The surface that this binder covered on the fibrinogen C-terminal domain of Ryncolin-2 was a patch of loops and helical segments. It presented tyrosines, histidines and methionines, along with a positively charged lysine and arginine.

Target sequence: DCPPTDVEVRNCQDLLEHGEILNGWYTIYPTKENPMVVFCDMETDGGGWLVFQRRQDGSVDFYLDWESYKKGFGKQESEFWLGNDKIHLLTSSGTQQLRIDLEDFEGSRTFAKYSSFSIGDENEKYRLIVGSYLDGSMNDSFRIHNGHSFSTKDRDNDTNKGNCAMMYKGAWWYFHCHHANLNGLYYKGKHANYADGINWRSGKGYYYSYKYADMKIRPQQ

Starting minibinder, 65 residues with three helices: MTEEEEKEALKIMREDAKERVAYAKKNGLTLDEALKAAYDQYYLGMDSDDLKIQLELIVEVWKKQ

This is the structural model for those sequences.
């Protein structure tokens, strides 16, 4: 436990402003009494991004239950989901921008940025609130999910009669069902099953799964 | 579900069928193989009436393309 200083370290942007310029895992204090270990991306787009989701090699199973997504899971050295309670805490005070980065197996990189991002608490089923599409090198496939509750294979909160999480092998803010499925199965590019990979519809479509994906937040300036 | 929500759901199911059929024909699958792929993917998660509708839409789209 790091002792308090005269300067509050509440997020990755604070760390960057205090001179931490290396990507890595850091302890932050979103509240004074609640330390949190997070990954900070200090290089992308001016740095200061707190990464809450990362896919890169398929080493971690993302087809998991509600409790797992609530608490977080994965490996610090590879793939992870920070946890919905933590994501809610981080996005419930102050406006957070969202950035999503994708890389395909041919090395082509794309991104999308949104003016705001937050999720509700567990009682609100971690409902997604996402603001305007600001900028990106790919067409938006995320804003259609705005206003929908989070679903997992064992907790169906979608607007579909069936269970989107079971049909598309992921966990997401499904409606009926998705245009983006970044917590889907890790395929190495093209795949034969429909829409159950790490898909971004307006990018490479429902039959192509990305090599790298991450989701990250930073306070609005 | 309202009548408008059911109409929108059916529209989405038809769009899904179109994407499946396009993929299947491009990759040399038979209609039976396309139907089996959809059935295998959906039977545990989709309500049985909706699954029947989805499969019928795949057949309908297949015949029109």
């Amino acid at each position: 436990d790091c002792p308090p200083t005269d300067v509050e370290v509440r997020n990755c942007q604070d760390l960057l402003e205090h001179g931490e310029i290396l990507n890595g895992w850091y302890t932050i204090y979103p509240t004074k009494e609640n330390p949190m270990v997070v990954f900070c991306d200090m290089e992308t787009d001016g740095g200061g991004w707190l990464v809450f989701q990362r896919r890169q090699d398929g080493s971690v199973d993302f087809y998991l239950d509600w409790e797992s997504y609530k608490k977080g899971f994965g490996k610090q050295e590879s793939e992870f989901w920070l946890g919905n309670d933590k994501i809610h805490l981080l996005t419930s005070s102050g406006t957070q921008q969202l950035r999503i980065d994708l890389e395909d197996f041919e090395g082509s990189r794309t991104f999308a940025k949104y003016s705001s991002f937050s999720i509700g608490d567990e009682n609100e089923k971690y409902r997604l609130i996402v603001g305007s599409y600001l900028d990106g090198s790919m067409n938006d496939s995320f804003r259609i999910h705005n206003g929908h509750s989070f679903s997992t294979k064992d907790r169906d909160n979608d607007t579909n009669k069936g269970n989107c999480a079971m049909m598309y092998k992921g966990a997401w803010w499904y409606f009926h069902c998705h245009h983006a499925n970044l917590n889907g199965l890790y395929y190495k590019g093209k795949h034969a099953n429909y829409a159950d990979g790490i898909n971004w519809r307006s990018g490479k479509g429902y039959y192509y799964s990305y090599k790298y994906a991450d989701m990250k937040i930073r306070p609005q300036q | 579900m309202t009548e408008e929500e059911e109409k929108e759901a059916l529209k989405i199911m038809r769009e899904d069928a179109k994407e499946r059929v396009a993929y299947a024909k491009k990759n040399g699958l038979t209609l039976d193989e396309a139907l089996k792929a959809a059935y295998d993917q959906y039977y545990l998660g989709m309500d049985s009436d909706d699954l029947k509708i989805q499969l019928e839409l795949i057949v309908e789209v297949w015949k029109k393309q």

All structures and changes in binding described here were computed predictions, and none was measured in the lab. Each step made one or more replacements in the baseline, meaning the best design up to that point. Residues numbered up to 65 belong to the binder, and all higher numbers to the target.

Step 1 made A9->T and R20->Y in helix 1 and Q41->Y in helix 2, and the result was predicted to bind far more weakly. A9 had made no steady contact, R20 had rested on target Y194, and Q41 had hydrogen-bonded to the backbone of target M167 and Y194. A bulky tyrosine probably could not reproduce that glutamine bridge, but the variant had no reliable pose, and no single replacement could be blamed.

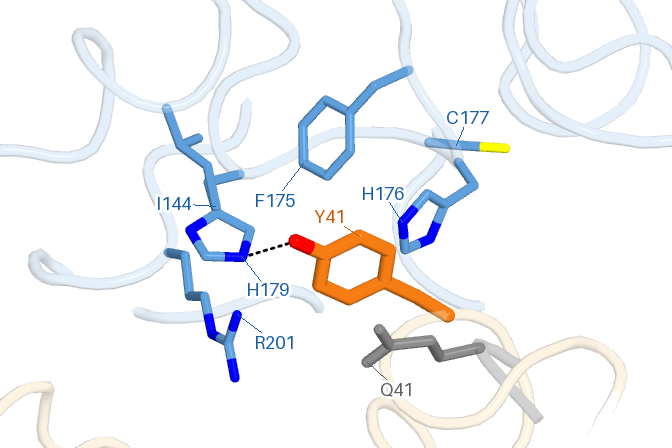
Q41->Y near target F175, H176 and H179, with the old binder laid onto the new pose, the old side chain gray, the new one orange and target residues blue. These views use one predicted model apiece and draw its polar contacts as dashes; the text goes by what most predictions agree on, which may be fewer bonds.

In step 2, Y23->Q, Y42->V and L44->I were together predicted to be very harmful. Y23 in helix 1 had lain against target A192 and Y207, while Y42 in helix 2 had packed against M167 and Y168 and hydrogen-bonded to the latter. Loop residue L44 had only grazed M166. The new binder could not be placed with confidence, plausibly because two broad aromatic contacts were removed at once.

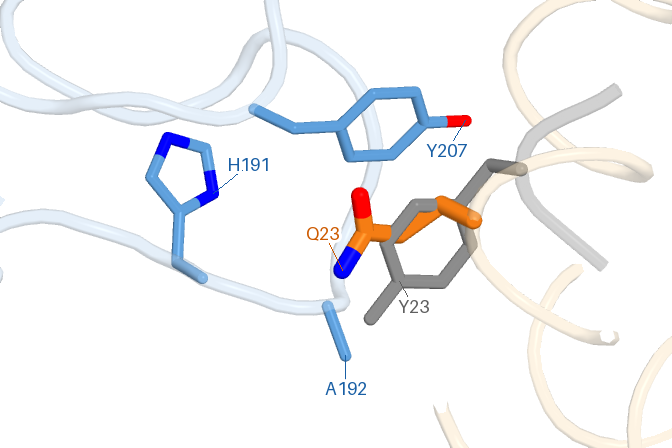
Y23->Q beside target H191, A192 and Y207.

Step 3 combined A9->Q, D16->I and M46->I, which were predicted to be harmless but brought no gain. Q9 formed a hydrogen bond to target N160, and loop position 46 shifted its contact from M167 to G162. In helix 1, I16 still touched target Y194 but lacked the aspartate's hydrogen bond. Binder E19 picked up a bond to that tyrosine, which may have compensated.

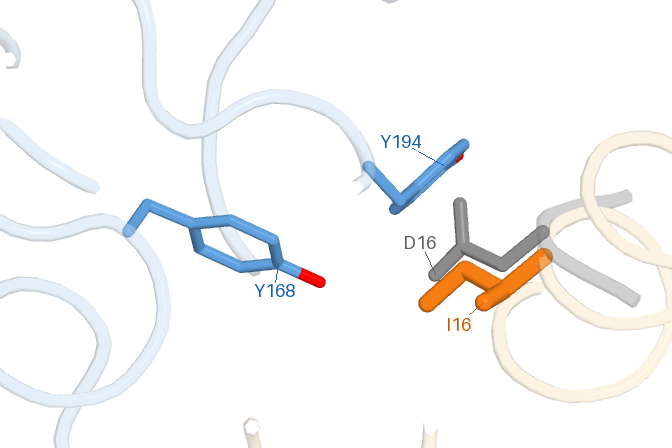
D16->I with target Y168 and Y194.

With D16->M, Q41->I and G45->Q, the step 4 design was predicted to bind much more weakly. Methionine and isoleucine could not supply the side-chain hydrogen bonds that D16 had made to target Y194 and Q41 to the target backbone. G45 had bonded to target N163 through its own backbone. No dependable pose emerged, although the tolerance of a nonpolar residue at 16 in step 3 cast more suspicion on the other two positions.

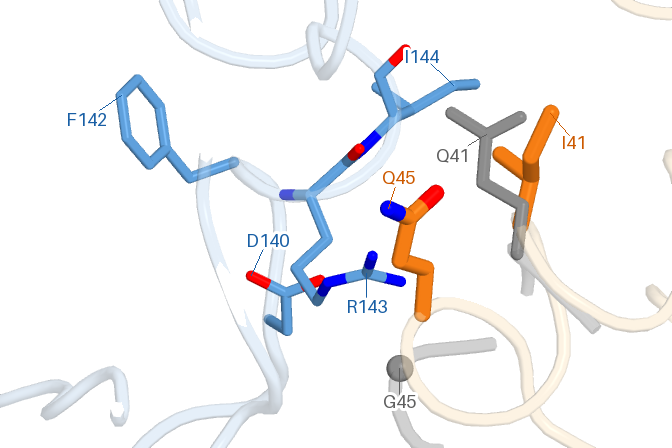
G45->Q and Q41->I, with the old binder laid onto the new pose and target D140, F142, R143 and I144 drawn.

Step 5 made the single loop replacement G45->Y, which was predicted to be helpful. The backbone hydrogen bond to target N163 survived, and the new ring lay against M166 and M167. Binder I12 also gained contact with target F175. Flexible, sulfur-containing methionines pair well with aromatic rings, so the gain likely came from covering nonpolar surface that glycine had left open. This design became the baseline.

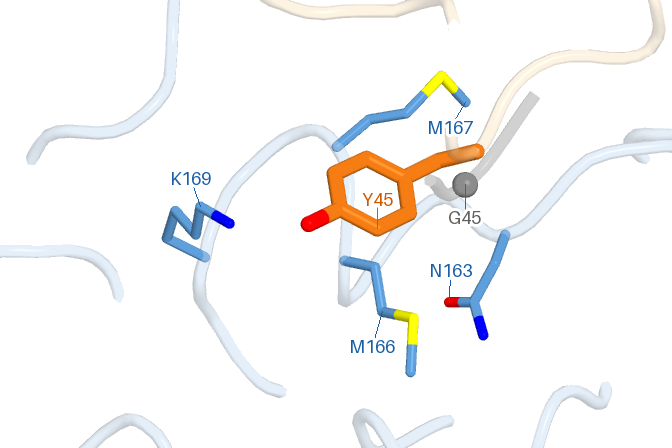
G45->Y among target N163, M166, M167 and K169.

Step 6 tried A9->K, E19->F and Y45->V, and predicted binding stayed about level. K9 reached target N160 and H176. F19 in helix 1 exchanged a salt bridge with R201 for packing against it, and binder D50 lost a salt bridge to K161. V45 kept the backbone bond and both methionine contacts, suggesting that a smaller nonpolar side chain could also serve there. The baseline retained Y45.

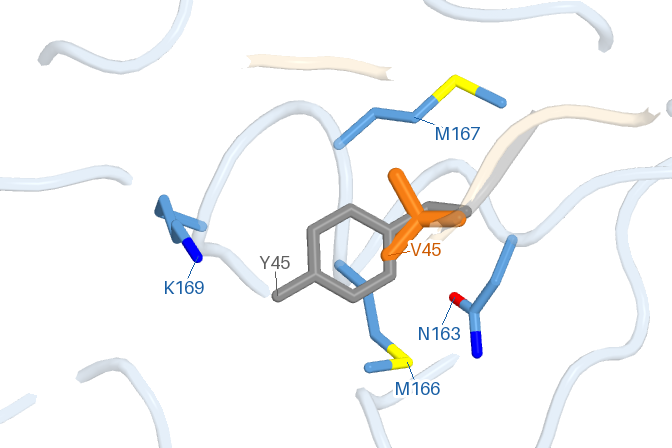
Y45->V among target N163, M166, M167 and K169.

I12->F, E19->A and M46->L, in step 7, were predicted to be harmless and were not adopted. The larger F12 in helix 1 added target I144 to its contacts with F175 and H176, and L46 stayed on M167. A19 touched Y194 but gave up Y206 and the R201 salt bridge. Elsewhere, binder E15 gained a hydrogen bond to H179, while D50 lost its pairing with K161. Gains and losses may have cancelled.

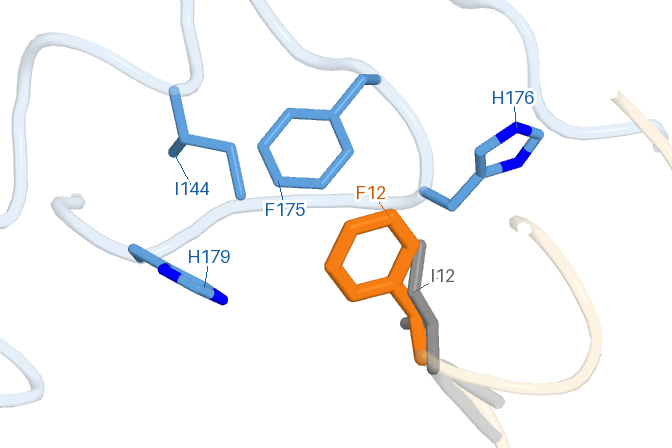
I12->F with target I144, F175, H176 and H179.

Step 8 tested E15->W alone in helix 1, with a neutral predicted effect. The glutamate had hardly reached target R201, whereas tryptophan lay against it, and binder M1 and D50 gained packing against K161. However, binder E19 lost its salt bridge to R201, so one way of engaging the arginine seemingly substituted for another.

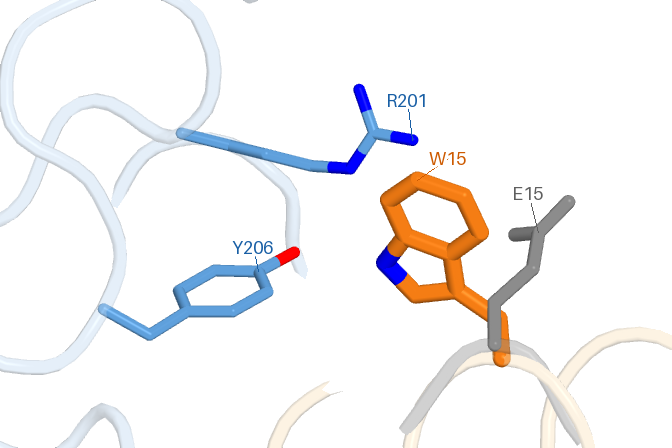
E15->W next to target R201 and Y206.

Step 9 put I12->T, E15->Y and Y23->V into helix 1, a set predicted to be strongly harmful. I12 had packed against target F175 and H176, but the small, polar threonine only brushed H176 and C177. Y15 met R201 and Y206, and V23 still touched Y207. Binder D16 lost its hydrogen bond to Y194, and E19 lost its R201 salt bridge and Y206 contact. New contacts from binder M1 and E5 apparently could not offset these losses along the helix.

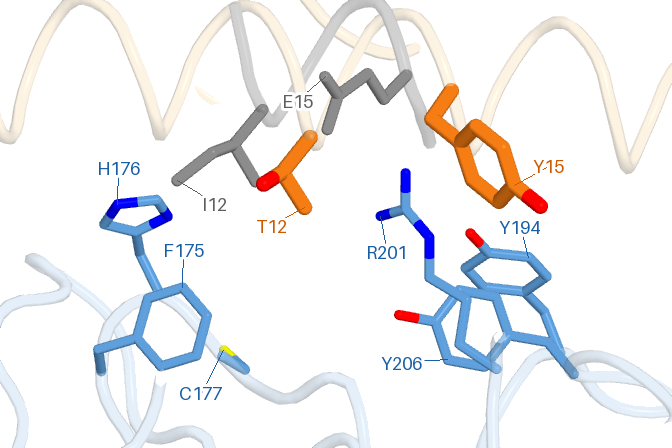
E15->Y and I12->T with target F175, H176, R201 and Y206.

For step 10, K18->E, T30->S and D40->N were predicted to make little difference, and the baseline stood. These positions, in helix 1, a loop and helix 2 respectively, had no lasting contact with the target before or after, which fitted the outcome.

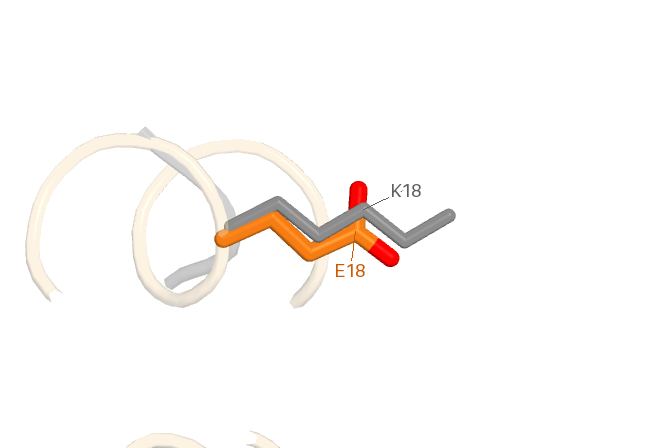
K18->E, with no target residue near enough to draw.

Step 11 introduced Y23->H, Q41->H and Y45->F, and the binder was predicted to bind far more weakly. Its placement was too uncertain to read new contacts. Y45->F removed only a hydroxyl, at a position where valine had been tolerated. The likelier causes were therefore the histidines, which replaced the tyrosine on target Y207 and the glutamine bridging the backbone of M167 and Y194.

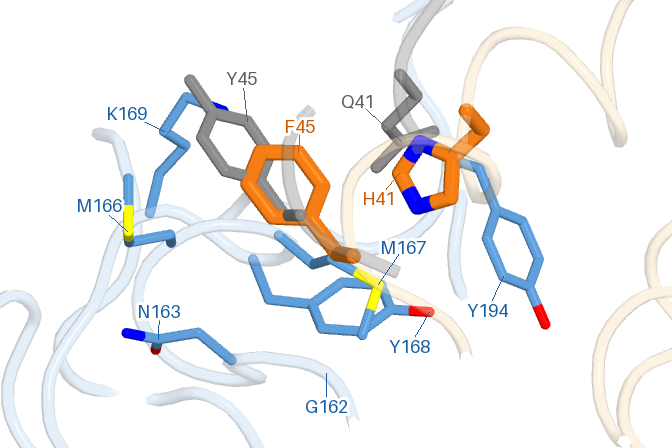
Y45->F and Q41->H with target N163, M166, M167 and Y194.

On its own in step 12, D50->Y in helix 3 was predicted to be harmless. A salt bridge to target K161 gave way to ring packing against that lysine, and binder D47 gained a backbone-to-backbone hydrogen bond with it. Lysine offers both a charged tip and a nonpolar stem, which may explain the even trade. The baseline did not change.

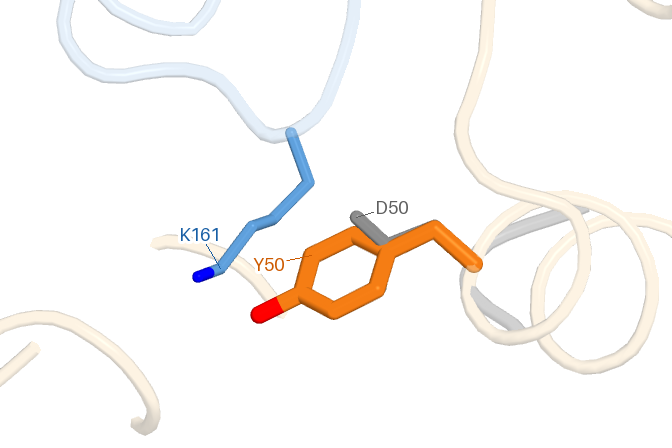
D50->Y beside target K161.

Step 13 brought together I12->F, K18->E and D50->Y, giving a design predicted to bind slightly more tightly. F12 again added target I144 to F175 and H176, Y50 replaced the K161 salt bridge with packing, and the backbone bond from binder D47 reappeared. E18 stayed clear of the target. Each replacement had featured in a neutral step, so small packing gains may have added up, this time with E19 intact. All three were carried forward.

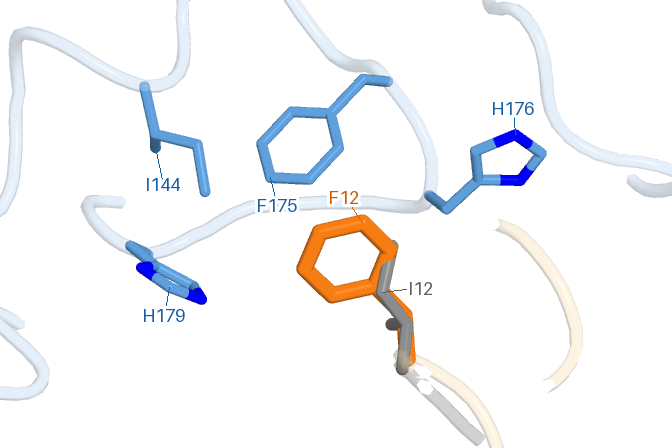
I12->F facing target I144, F175, H176 and H179.

In step 14, F12->Y, E19->F and M46->K left predicted binding much as it was, and none was kept. Y12 met the same target residues as phenylalanine, and K46 stayed against M167, presumably through its hydrocarbon stem. F19 lay on Y194, R201 and Y206, again suggesting that aromatic packing could stand in for the salt bridge.

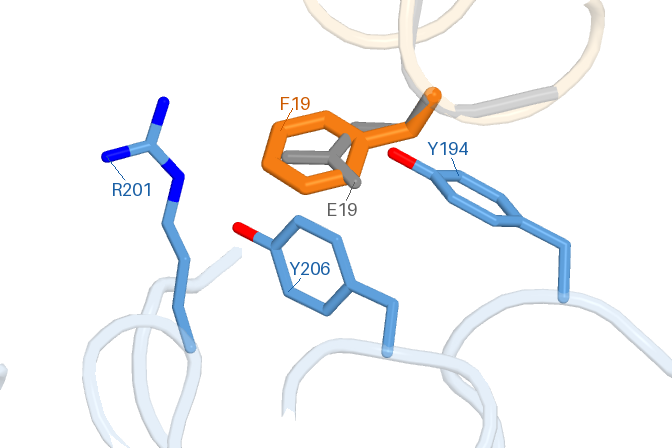
E19->F with target Y194, R201 and Y206.

Step 15 placed S48->K, Q54->M and V61->A in helix 3, and the combination was predicted to be helpful. None of these positions touched the target steadily before or after, and the only new contact was binder A9 against target H176. The contacts did not readily explain the gain, though an effect on the binder's own fold was possible. All three entered the baseline.

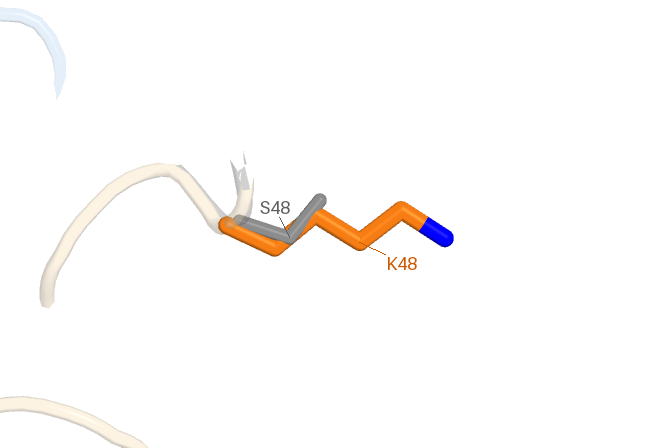
S48->K, with no target residue within drawing distance.

Step 16 made M1->L, F12->Y and E19->R, and this design was predicted to bind more weakly. At the binder's N-terminus, L1 added target T159 to its K161 contact, and E6 gained a salt bridge to K161. Y12 kept the same partners. R19 still lay on Y194 and Y206, but put a positive charge beside target R201, where glutamate had formed a salt bridge. Repulsion was the likeliest cause, since uncharged residues at 19 and tyrosine at 12 had been tolerated in earlier combinations.

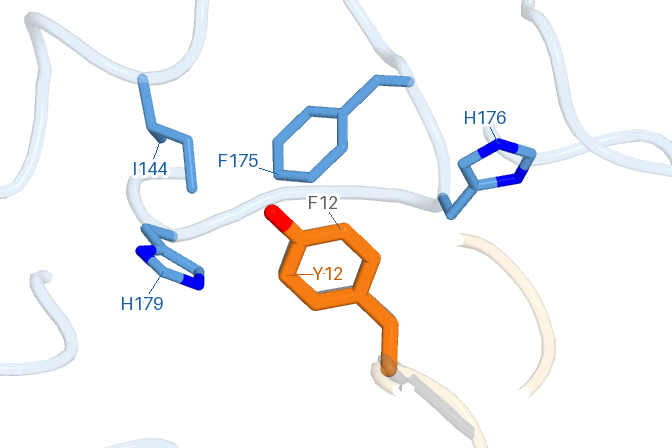
F12->Y with target I144, F175, H176 and H179.

The best design was the baseline from step 15, which was predicted to bind far more tightly than the start and had a confidently modelled interface. It carried I12->F, K18->E, G45->Y, S48->K, D50->Y, Q54->M and V61->A.

Final sequence: MTEEEEKEALKFMREDAEERVAYAKKNGLTLDEALKAAYDQYYLYMDKDYLKIMLELIVEAWKKQ

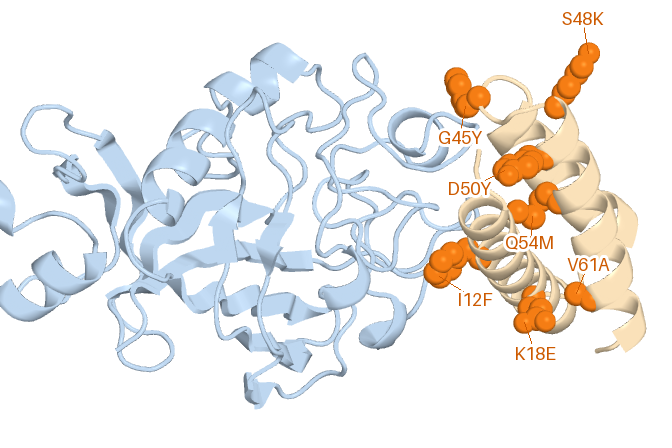
The whole final complex, with the target pale blue, the binder pale orange and side chains that differ from the start as orange spheres.

Overall, the predictions favored a binder that kept Q41 bonded to the target backbone, Y42 on target M167 and Y168, and Y23 on Y207. Every design that altered one of these fared far worse, although always with other replacements present. The clearest gain came from covering target M166 and M167 from position 45, with tyrosine or perhaps valine. Position 12 suited a large nonpolar or aromatic side chain against F175 and H176, while D16 and R20 covered Y194, and position 50 could meet K161 with aspartate or tyrosine. Position 19 accepted glutamate, phenylalanine or alanine. The predictions argued against disturbing Q41, Y42 or Y23 and, more tentatively, against a small polar residue at 12 or a positive charge at 19 beside target R201.